# Shaping a minibinder for a hemerythrin-like protein

How does a small protein cover an oily surface studded with charges? This site on a hemerythrin-like domain-containing protein from Penicillium mixes leucines and aromatic rings with acidic and basic side chains. Burying the former is usually favorable, while taking water from the latter has a cost.

Target sequence: MSIKNYLNLCLEFCENLETRHKIEETRIFPYLATRMPAFANQDQLIQQHEVIHKGLERFESHVRNCLRGNTDLRWNEIKDILDALGTTLWEHLDDEVKELGAEQTRKYWSKKDMSRIPM

Starting 64-residue binder: MDRKEIIERLKRFYKEFKKASSNAEWDEYFGLKYYYNIQLFLFFIFLILLDVAYNDGKLIFIEQ

Structure prediction before any mutation:
């Protein structure tokens, strides 16, 4: 993979993850909150989104500086940024699996209800 | 977090998606299917970004 292609993939990741989290906060989580107690108080999931958002801003800023030629690409700096982002991102994935796994969803949603989750 | 642990987390996510869909016909869970597929895709891309950064620009662990 070329360096330019890698950096463009980094930017695509940042944009797509930000958009996904926005959809979760504005549509998906409010819908789930109508029945699921875990989503009536979404403080932990939303707090994780805020931490991830700040990490993504740092990552995007660094990547754009590399693309503009304002700094050299140093893999150790990319590693540090991704490690910091990953700490919260993987914890967030685990919490989503816990709260949206089969055991939780079958308690509150029929098969018809599941087809109505907003995209 | 090492690569092995990341892969196990993604496998767990996929298993829970399959379990959640078992309560209904596949077509009726289109919205949930789409949501889980997007999440899995994004975390897979993040794994690629990590793999390349940890191997100084070389994509190594995904080629297993």
């Amino acid at each position: 993979m070329s360096i330019k292609n890698y950096l463009n993939l980094c930017l695509e990741f940042c944009e797509n993850l930000e958009t996904r989290h926005k959809i979760e906060e504005t549509r998906i989580f409010p819908y789930l909150a109508t029945r699921m107690p875990a989503f009536a108080n979404q403080d932990q999931l939303i707090q994780q989104h805020e931490v991830i958002h700040k990490g993504l801003e740092r990552f995007e800023s660094h990547v754009r500086n590399c693309l503009r030629g304002n700094t050299d690409l140093r893999w150790n700096e990319i590693k540090d940024i991704l490690d910091a982002l990953g700490t919260t991102l993987w914890e967030h994935l685990d919490d989503e699996v816990k709260e949206l796994g089969a055991e939780q969803t079958r308690k509150y949603w029929s098969k018809k209800d599941m087809s109505r989750i907003p995209m | 977090m090492d690569r092995k642990e990341i892969i196990e987390r993604l496998k767990r996510f996929y298993k829970e998606f399959k379990k959640a869909s078992s309560n209904a016909e596949w077509d009726e869970y289109f919205g949930l299917k789409y949501y889980y597929n997007i999440q899995l895709f994004l975390f897979f891309i993040f794994l690629i970004l990590l793999d390349v950064a940890y191997n100084d620009g070389k994509l190594i662990f995904i080629e297993q």

None of these binders was made or tested, and all structures and binding effects are predictions. Each candidate was built from, and compared with, the best sequence so far, called the working design.

## The helical face around target Asp83 and Trp90

The first candidate was p.Tyr54Lys, at the end of binder helix 3, where the tyrosine lay against target Lys79 and hydrogen-bonded to Asp83. The replacement was predicted to be harmless. Lysine kept only the Lys79 contact, suggesting that the hydrogen bond was dispensable here. Neutral candidates like this were not carried forward.

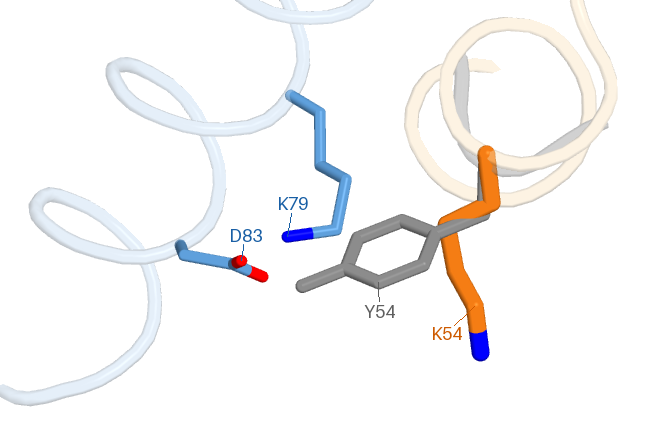
The p.Tyr54Lys site beside target Lys79 and Asp83, with the old side chain gray, the new one orange and target residues blue. Here and below, any dashes link polar atoms that lie close in one sampled model; the description keeps to bonds found in a majority of the models.

In binder helix 1, p.Phe13Trp enlarged a ring resting on target Leu93 and Val97. No change in affinity was expected. Tryptophan touched the same pair, so its extra bulk apparently added little.

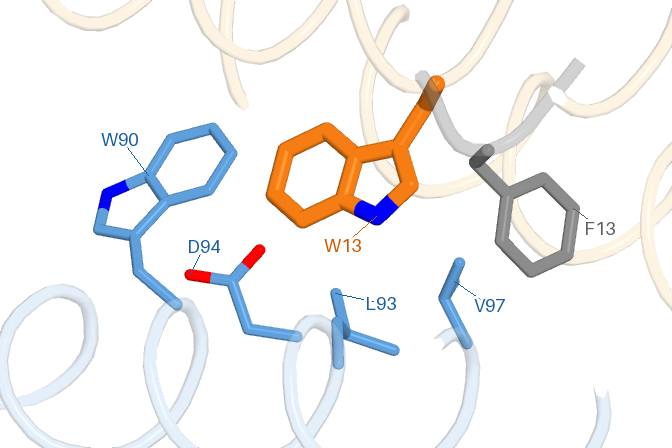
The p.Phe13Trp site with target Leu93 and Val97.

Next came p.Glu28Ser/p.Tyr34Phe/p.Phe43Tyr. The glutamate had grazed target Lys111, the tyrosine had touched Met119, and the phenylalanine had met Leu89, Trp90 and Leu93. Predicted binding held steady. Binder Ser28 and Phe34 made no lasting contacts and Tyr43 lost target Leu89, suggesting some slack at these positions.

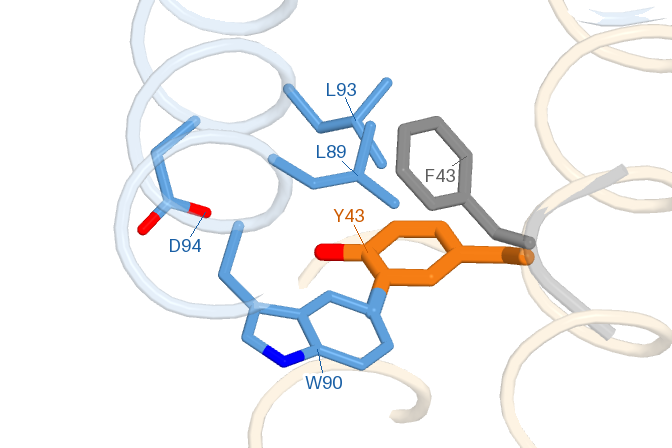
The p.Phe43Tyr site with target Leu89, Trp90 and Leu93.

The replacement p.Arg9Ser removed a helix 1 arginine that leaned on target Trp90 and formed a salt bridge with Asp94. It was predicted to be harmless. Serine retained the Trp90 contact, and new contacts elsewhere may have offset the missing bridge.

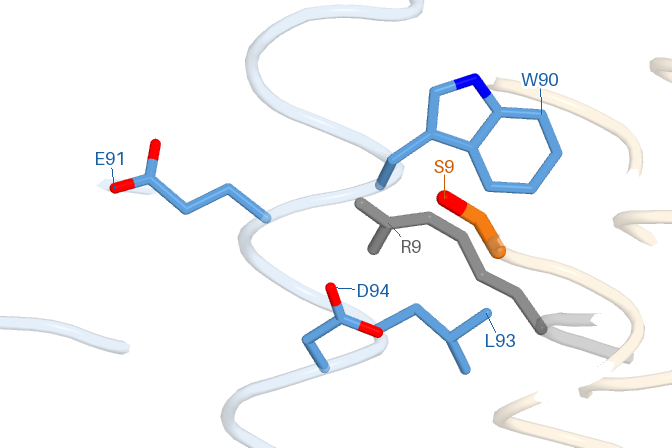
The p.Arg9Ser site with target Trp90 and Asp94.

Exchanging the same arginine through p.Arg9His also left expected affinity unchanged. Histidine touched target Trp90 and hydrogen-bonded to Asp94, again implying that the salt bridge was optional.

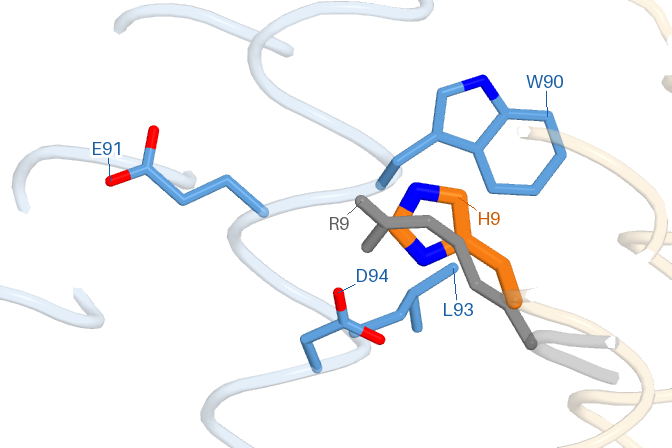
The p.Arg9His site with target Trp90 and Asp94.

The candidate p.Met1Leu/p.Phe46Leu/p.Ala53Leu altered the binder's N terminus, on target Trp90, and a helix 3 alanine against target Ile78 and Lys79. It also replaced a ring nestled among target Phe13, Leu82, Leu85, Gly86, Leu89 and Trp90. The result was a predicted loss, and it was set aside. The complex could not be modelled reliably. Leucine may have underfilled the ring's pocket or crowded the alanine's space, but neither effect was isolated.

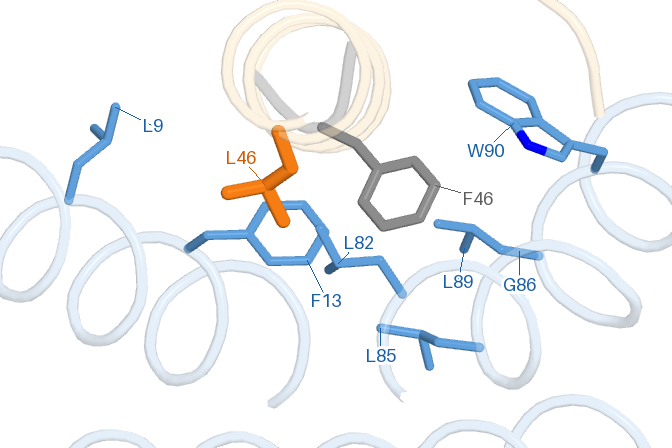
The p.Phe46Leu replacement, overlaid on the earlier pose, among target Phe13, Leu82, Leu89 and Trp90.

## The acidic patch and neighboring rim

Before p.Ile6Leu/p.Arg12Asp/p.Gln39Leu, the isoleucine touched target Trp90, the arginine paired with Asp94, and the glutamine hydrogen-bonded to Glu24 and Glu96. The combination brought neither a predicted gain nor a loss. Binder Leu6 kept its contact, Asp12 disengaged, and Leu39 only brushed the target. Either those polar bonds mattered little or opposing effects cancelled.

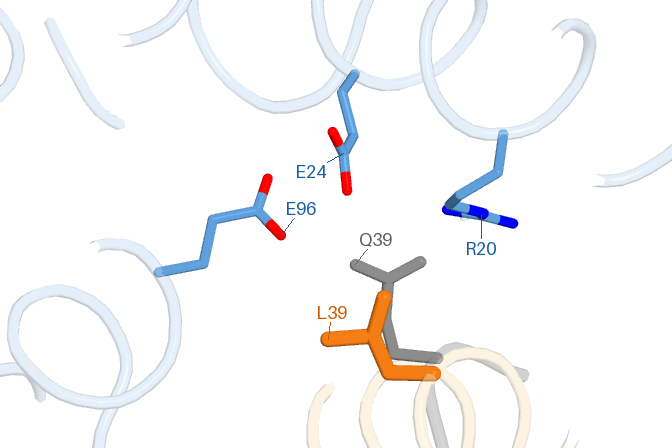
The p.Gln39Leu site with target Arg20, Glu24 and Glu96.

With p.Asn23Lys/p.Glu25Ser/p.Tyr34Phe, two residues skimming target Arg106 and Lys111 changed, along with the ring on target Met119. Expected affinity stayed about level. The binder shifted, with Lys23 and Ser25 grazing target Arg106 and binder Phe34 still on target Met119. These rim contacts were probably too light to matter.

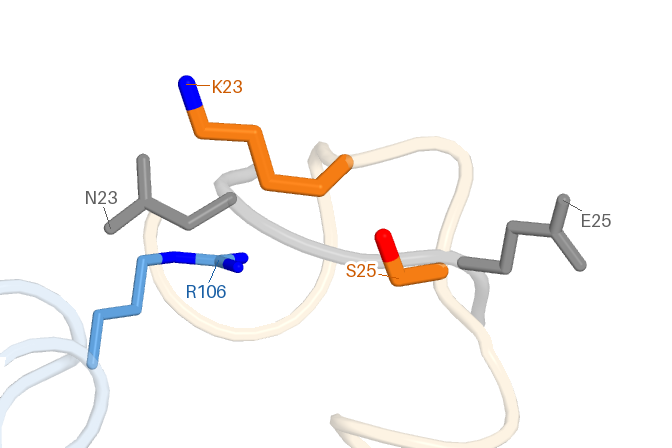
The p.Asn23Lys/p.Glu25Ser sites near target Arg106, with the old binder overlaid on the new pose.

Then p.Gln39Leu appeared alone, removing the helix 3 glutamine's hydrogen bonds to target Glu24 and Glu96. It was predicted to stabilize the complex and entered the working design. Leucine made only glancing contacts, but the binder repositioned, bringing its Leu32, Tyr36 and Leu47 against target Thr105, Val97 and Trp90, respectively. Releasing the polar bonds may have allowed better packing, a benefit perhaps masked earlier by the accompanying replacements.

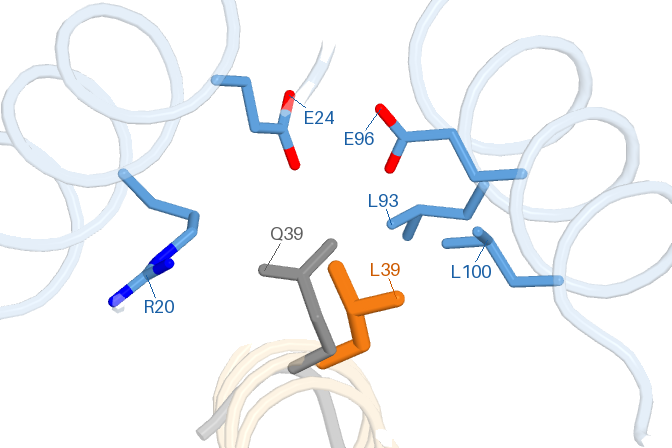
The p.Gln39Leu site with target Glu24, Glu96 and Leu100.

One helical turn along, p.Phe43Glu put an acid in place of a ring touching target Trp90 and Leu93. This candidate was expected to be a stronger binder and became the working design. Glutamate still touched Trp90 but sat near the like-charged target Asp94, so its own contacts did not explain the gain. New packing by binder Tyr36 and Leu40 may have contributed.

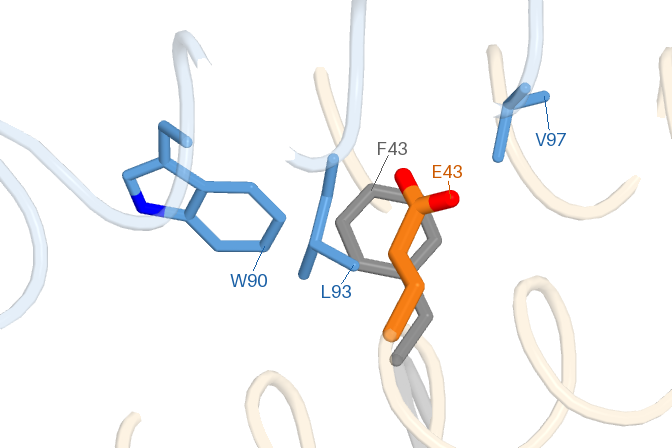
The p.Phe43Glu site with target Trp90, Leu93 and Val97.

## The surface around target Leu100 and Met119

In p.Ser22Lys/p.Phe30Pro/p.Tyr35Phe, the serine had no regular partner and the phenylalanine had touched target Met114. The tyrosine had lain against target Arg20, Glu24, Ile28 and Leu100, hydrogen-bonding to Glu24. The trio was predicted to be helpful and was carried forward. Binder Phe35 kept that packing, added target Met119 and made a backbone hydrogen bond with Arg20, while binder Lys22 and Pro30 had no persistent contacts. A less polar ring may have seated better, or proline may have suited the start of helix 3; the credit could not be divided.

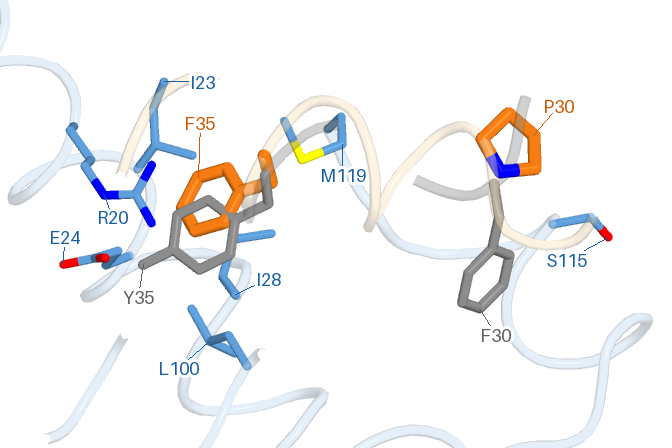
The p.Phe30Pro/p.Tyr35Phe sites with target Arg20, Glu24, Ile28, Leu100 and Met119.

The candidate p.Asn23Glu/p.Trp26Glu/p.Asp27Leu changed a loop asparagine grazing target Ala102, a helix 2 tryptophan covering target Leu100, Gly101 and Ala102, and an unengaged aspartate. It was expected to reduce affinity sharply and was dropped. Binder Glu26 found no stable partner, although Leu27 reached target Ala102 and Arg106. Losing the broad ring over the target's loop was a plausible cause.

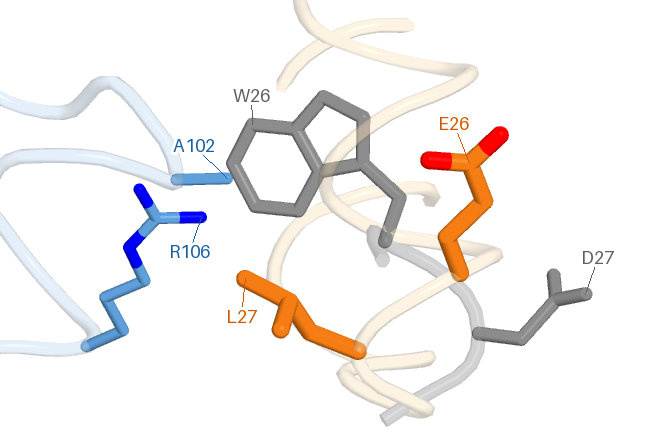
The p.Trp26Glu/p.Asp27Leu sites near target Ala102 and Arg106, with the old binder overlaid on the new pose.

Early in helix 3, p.Leu32Phe enlarged a side chain touching target Thr105, Met114 and Ile117. The prediction was essentially unchanged. Phenylalanine kept those neighbors and added target Trp109, suggesting room for a ring but little reward.

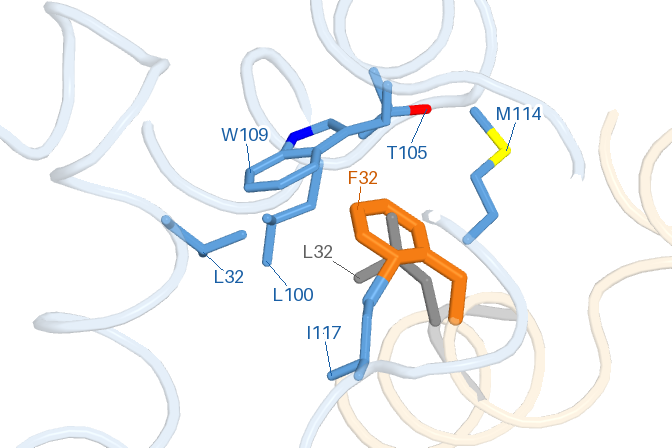
The binder's p.Leu32Phe site with target Thr105, Trp109, Met114 and Ile117.

Next, p.Ala24Tyr/p.Tyr36Phe/p.Leu50Gln changed an alanine with no settled contact, a tyrosine on target Val97, Leu100 and Gly101, and a leucine on target Leu82 and Trp90. A large predicted loss left the working design as it was. Binder Tyr24 gained contacts, but Phe36 lost target Gly101 and binder Gln50 lost target Trp90. A polar amide in an oily patch may have been costly, as may the missing hydroxyl.

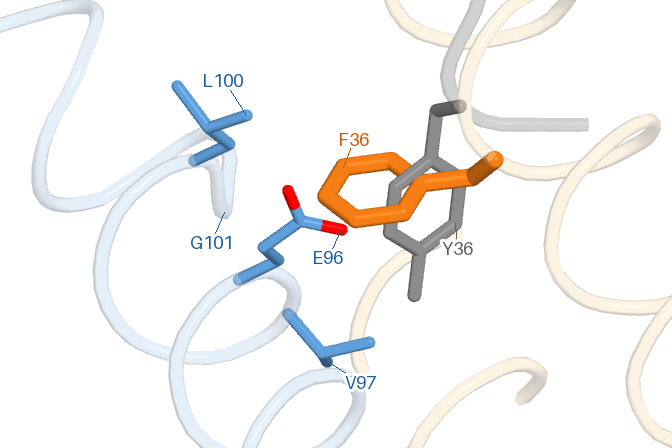
The p.Tyr36Phe site with target Val97, Leu100 and Gly101.

The replacement p.Gly31Phe added a ring where helix 3 had only skimmed target Met119. It was predicted to destabilize the complex severely and was not kept. The ring reached target Met114, Ile117 and Met119, while binder Phe35 lost its hold on that last methionine. The added bulk probably disrupted a close fit despite making new contacts.

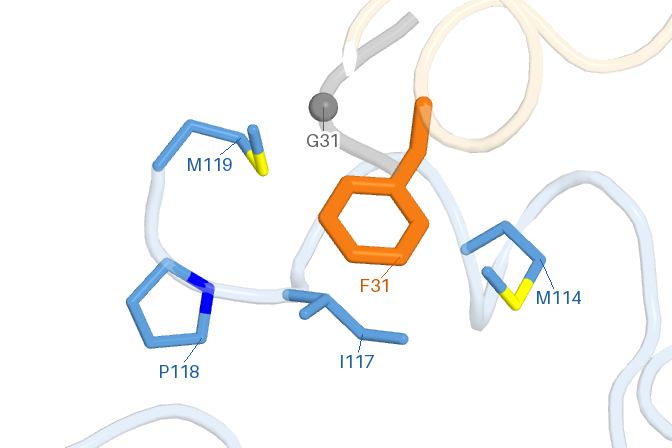
The p.Gly31Phe site with target Met114, Ile117 and Met119.

## The edge at target Lys79 and Asp83

With p.Tyr54Asn, the tyrosine that rested on target Lys79 and hydrogen-bonded to Asp83 gave way to a short amide. This candidate was expected to be a much weaker binder and was discarded. Asparagine kept only Lys79, just as the harmless lysine had, so the lost hydrogen bond alone was no explanation. Lysine's length or charge may have compensated, or the intervening replacements may have made this position more sensitive. Distant binder residues Trp26 and Leu32 also lost contacts.

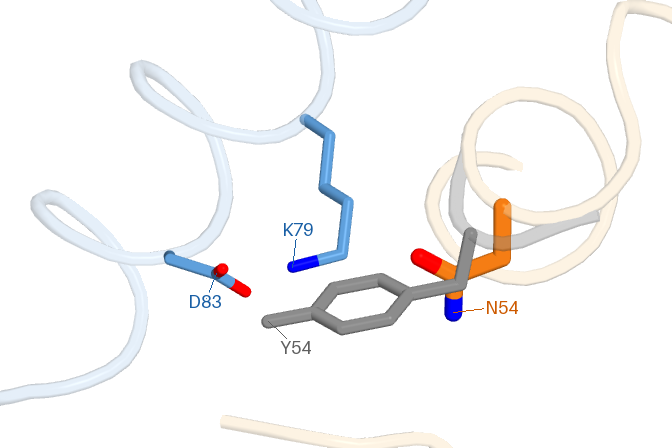
The p.Tyr54Asn site with target Lys79 and Asp83.

## The whole interface

The best design carried p.Ser22Lys/p.Phe30Pro/p.Tyr35Phe/p.Gln39Leu/p.Phe43Glu. It had a confidently modelled interface and represented a large predicted gain over the start.

Final sequence: MDRKEIIERLKRFYKEFKKASKNAEWDEYPGLKYFYNILLFLEFIFLILLDVAYNDGKLIFIEQ

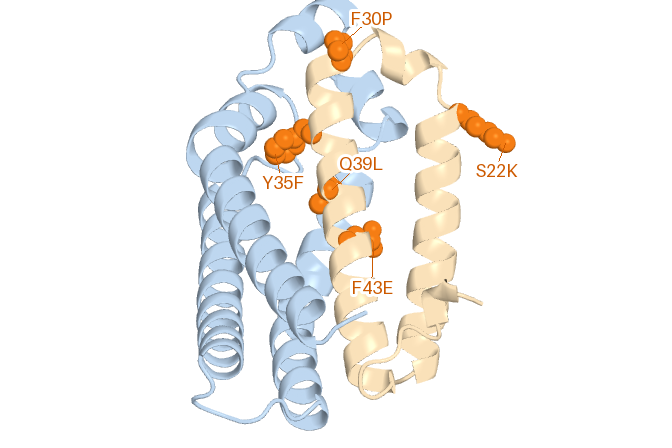
The final complex, with the target pale blue, the binder pale orange and the replaced side chains as orange spheres.

The predictions favored a long, mostly hydrophobic face on binder helix 3. At one end, binder Phe46, Leu49 and Leu50 covered the patch around target Phe13, Leu82 and Trp90, with a small alanine at binder position 53 and a tyrosine at 54. At the other, binder Phe35 and Tyr36, joined by Trp26 from helix 2, set aromatic rings around target Leu100. Most of these assignments rested on contacts and combined replacements.

Single replacements supported leucine over glutamine at binder position 39 and glutamate over phenylalanine at 43, while the salt bridges to target Asp94 appeared optional. The predictions argued against a bulky ring at binder position 31 and asparagine at 54 and, less directly, against shrinking position 46 or making positions 26 and 50 polar.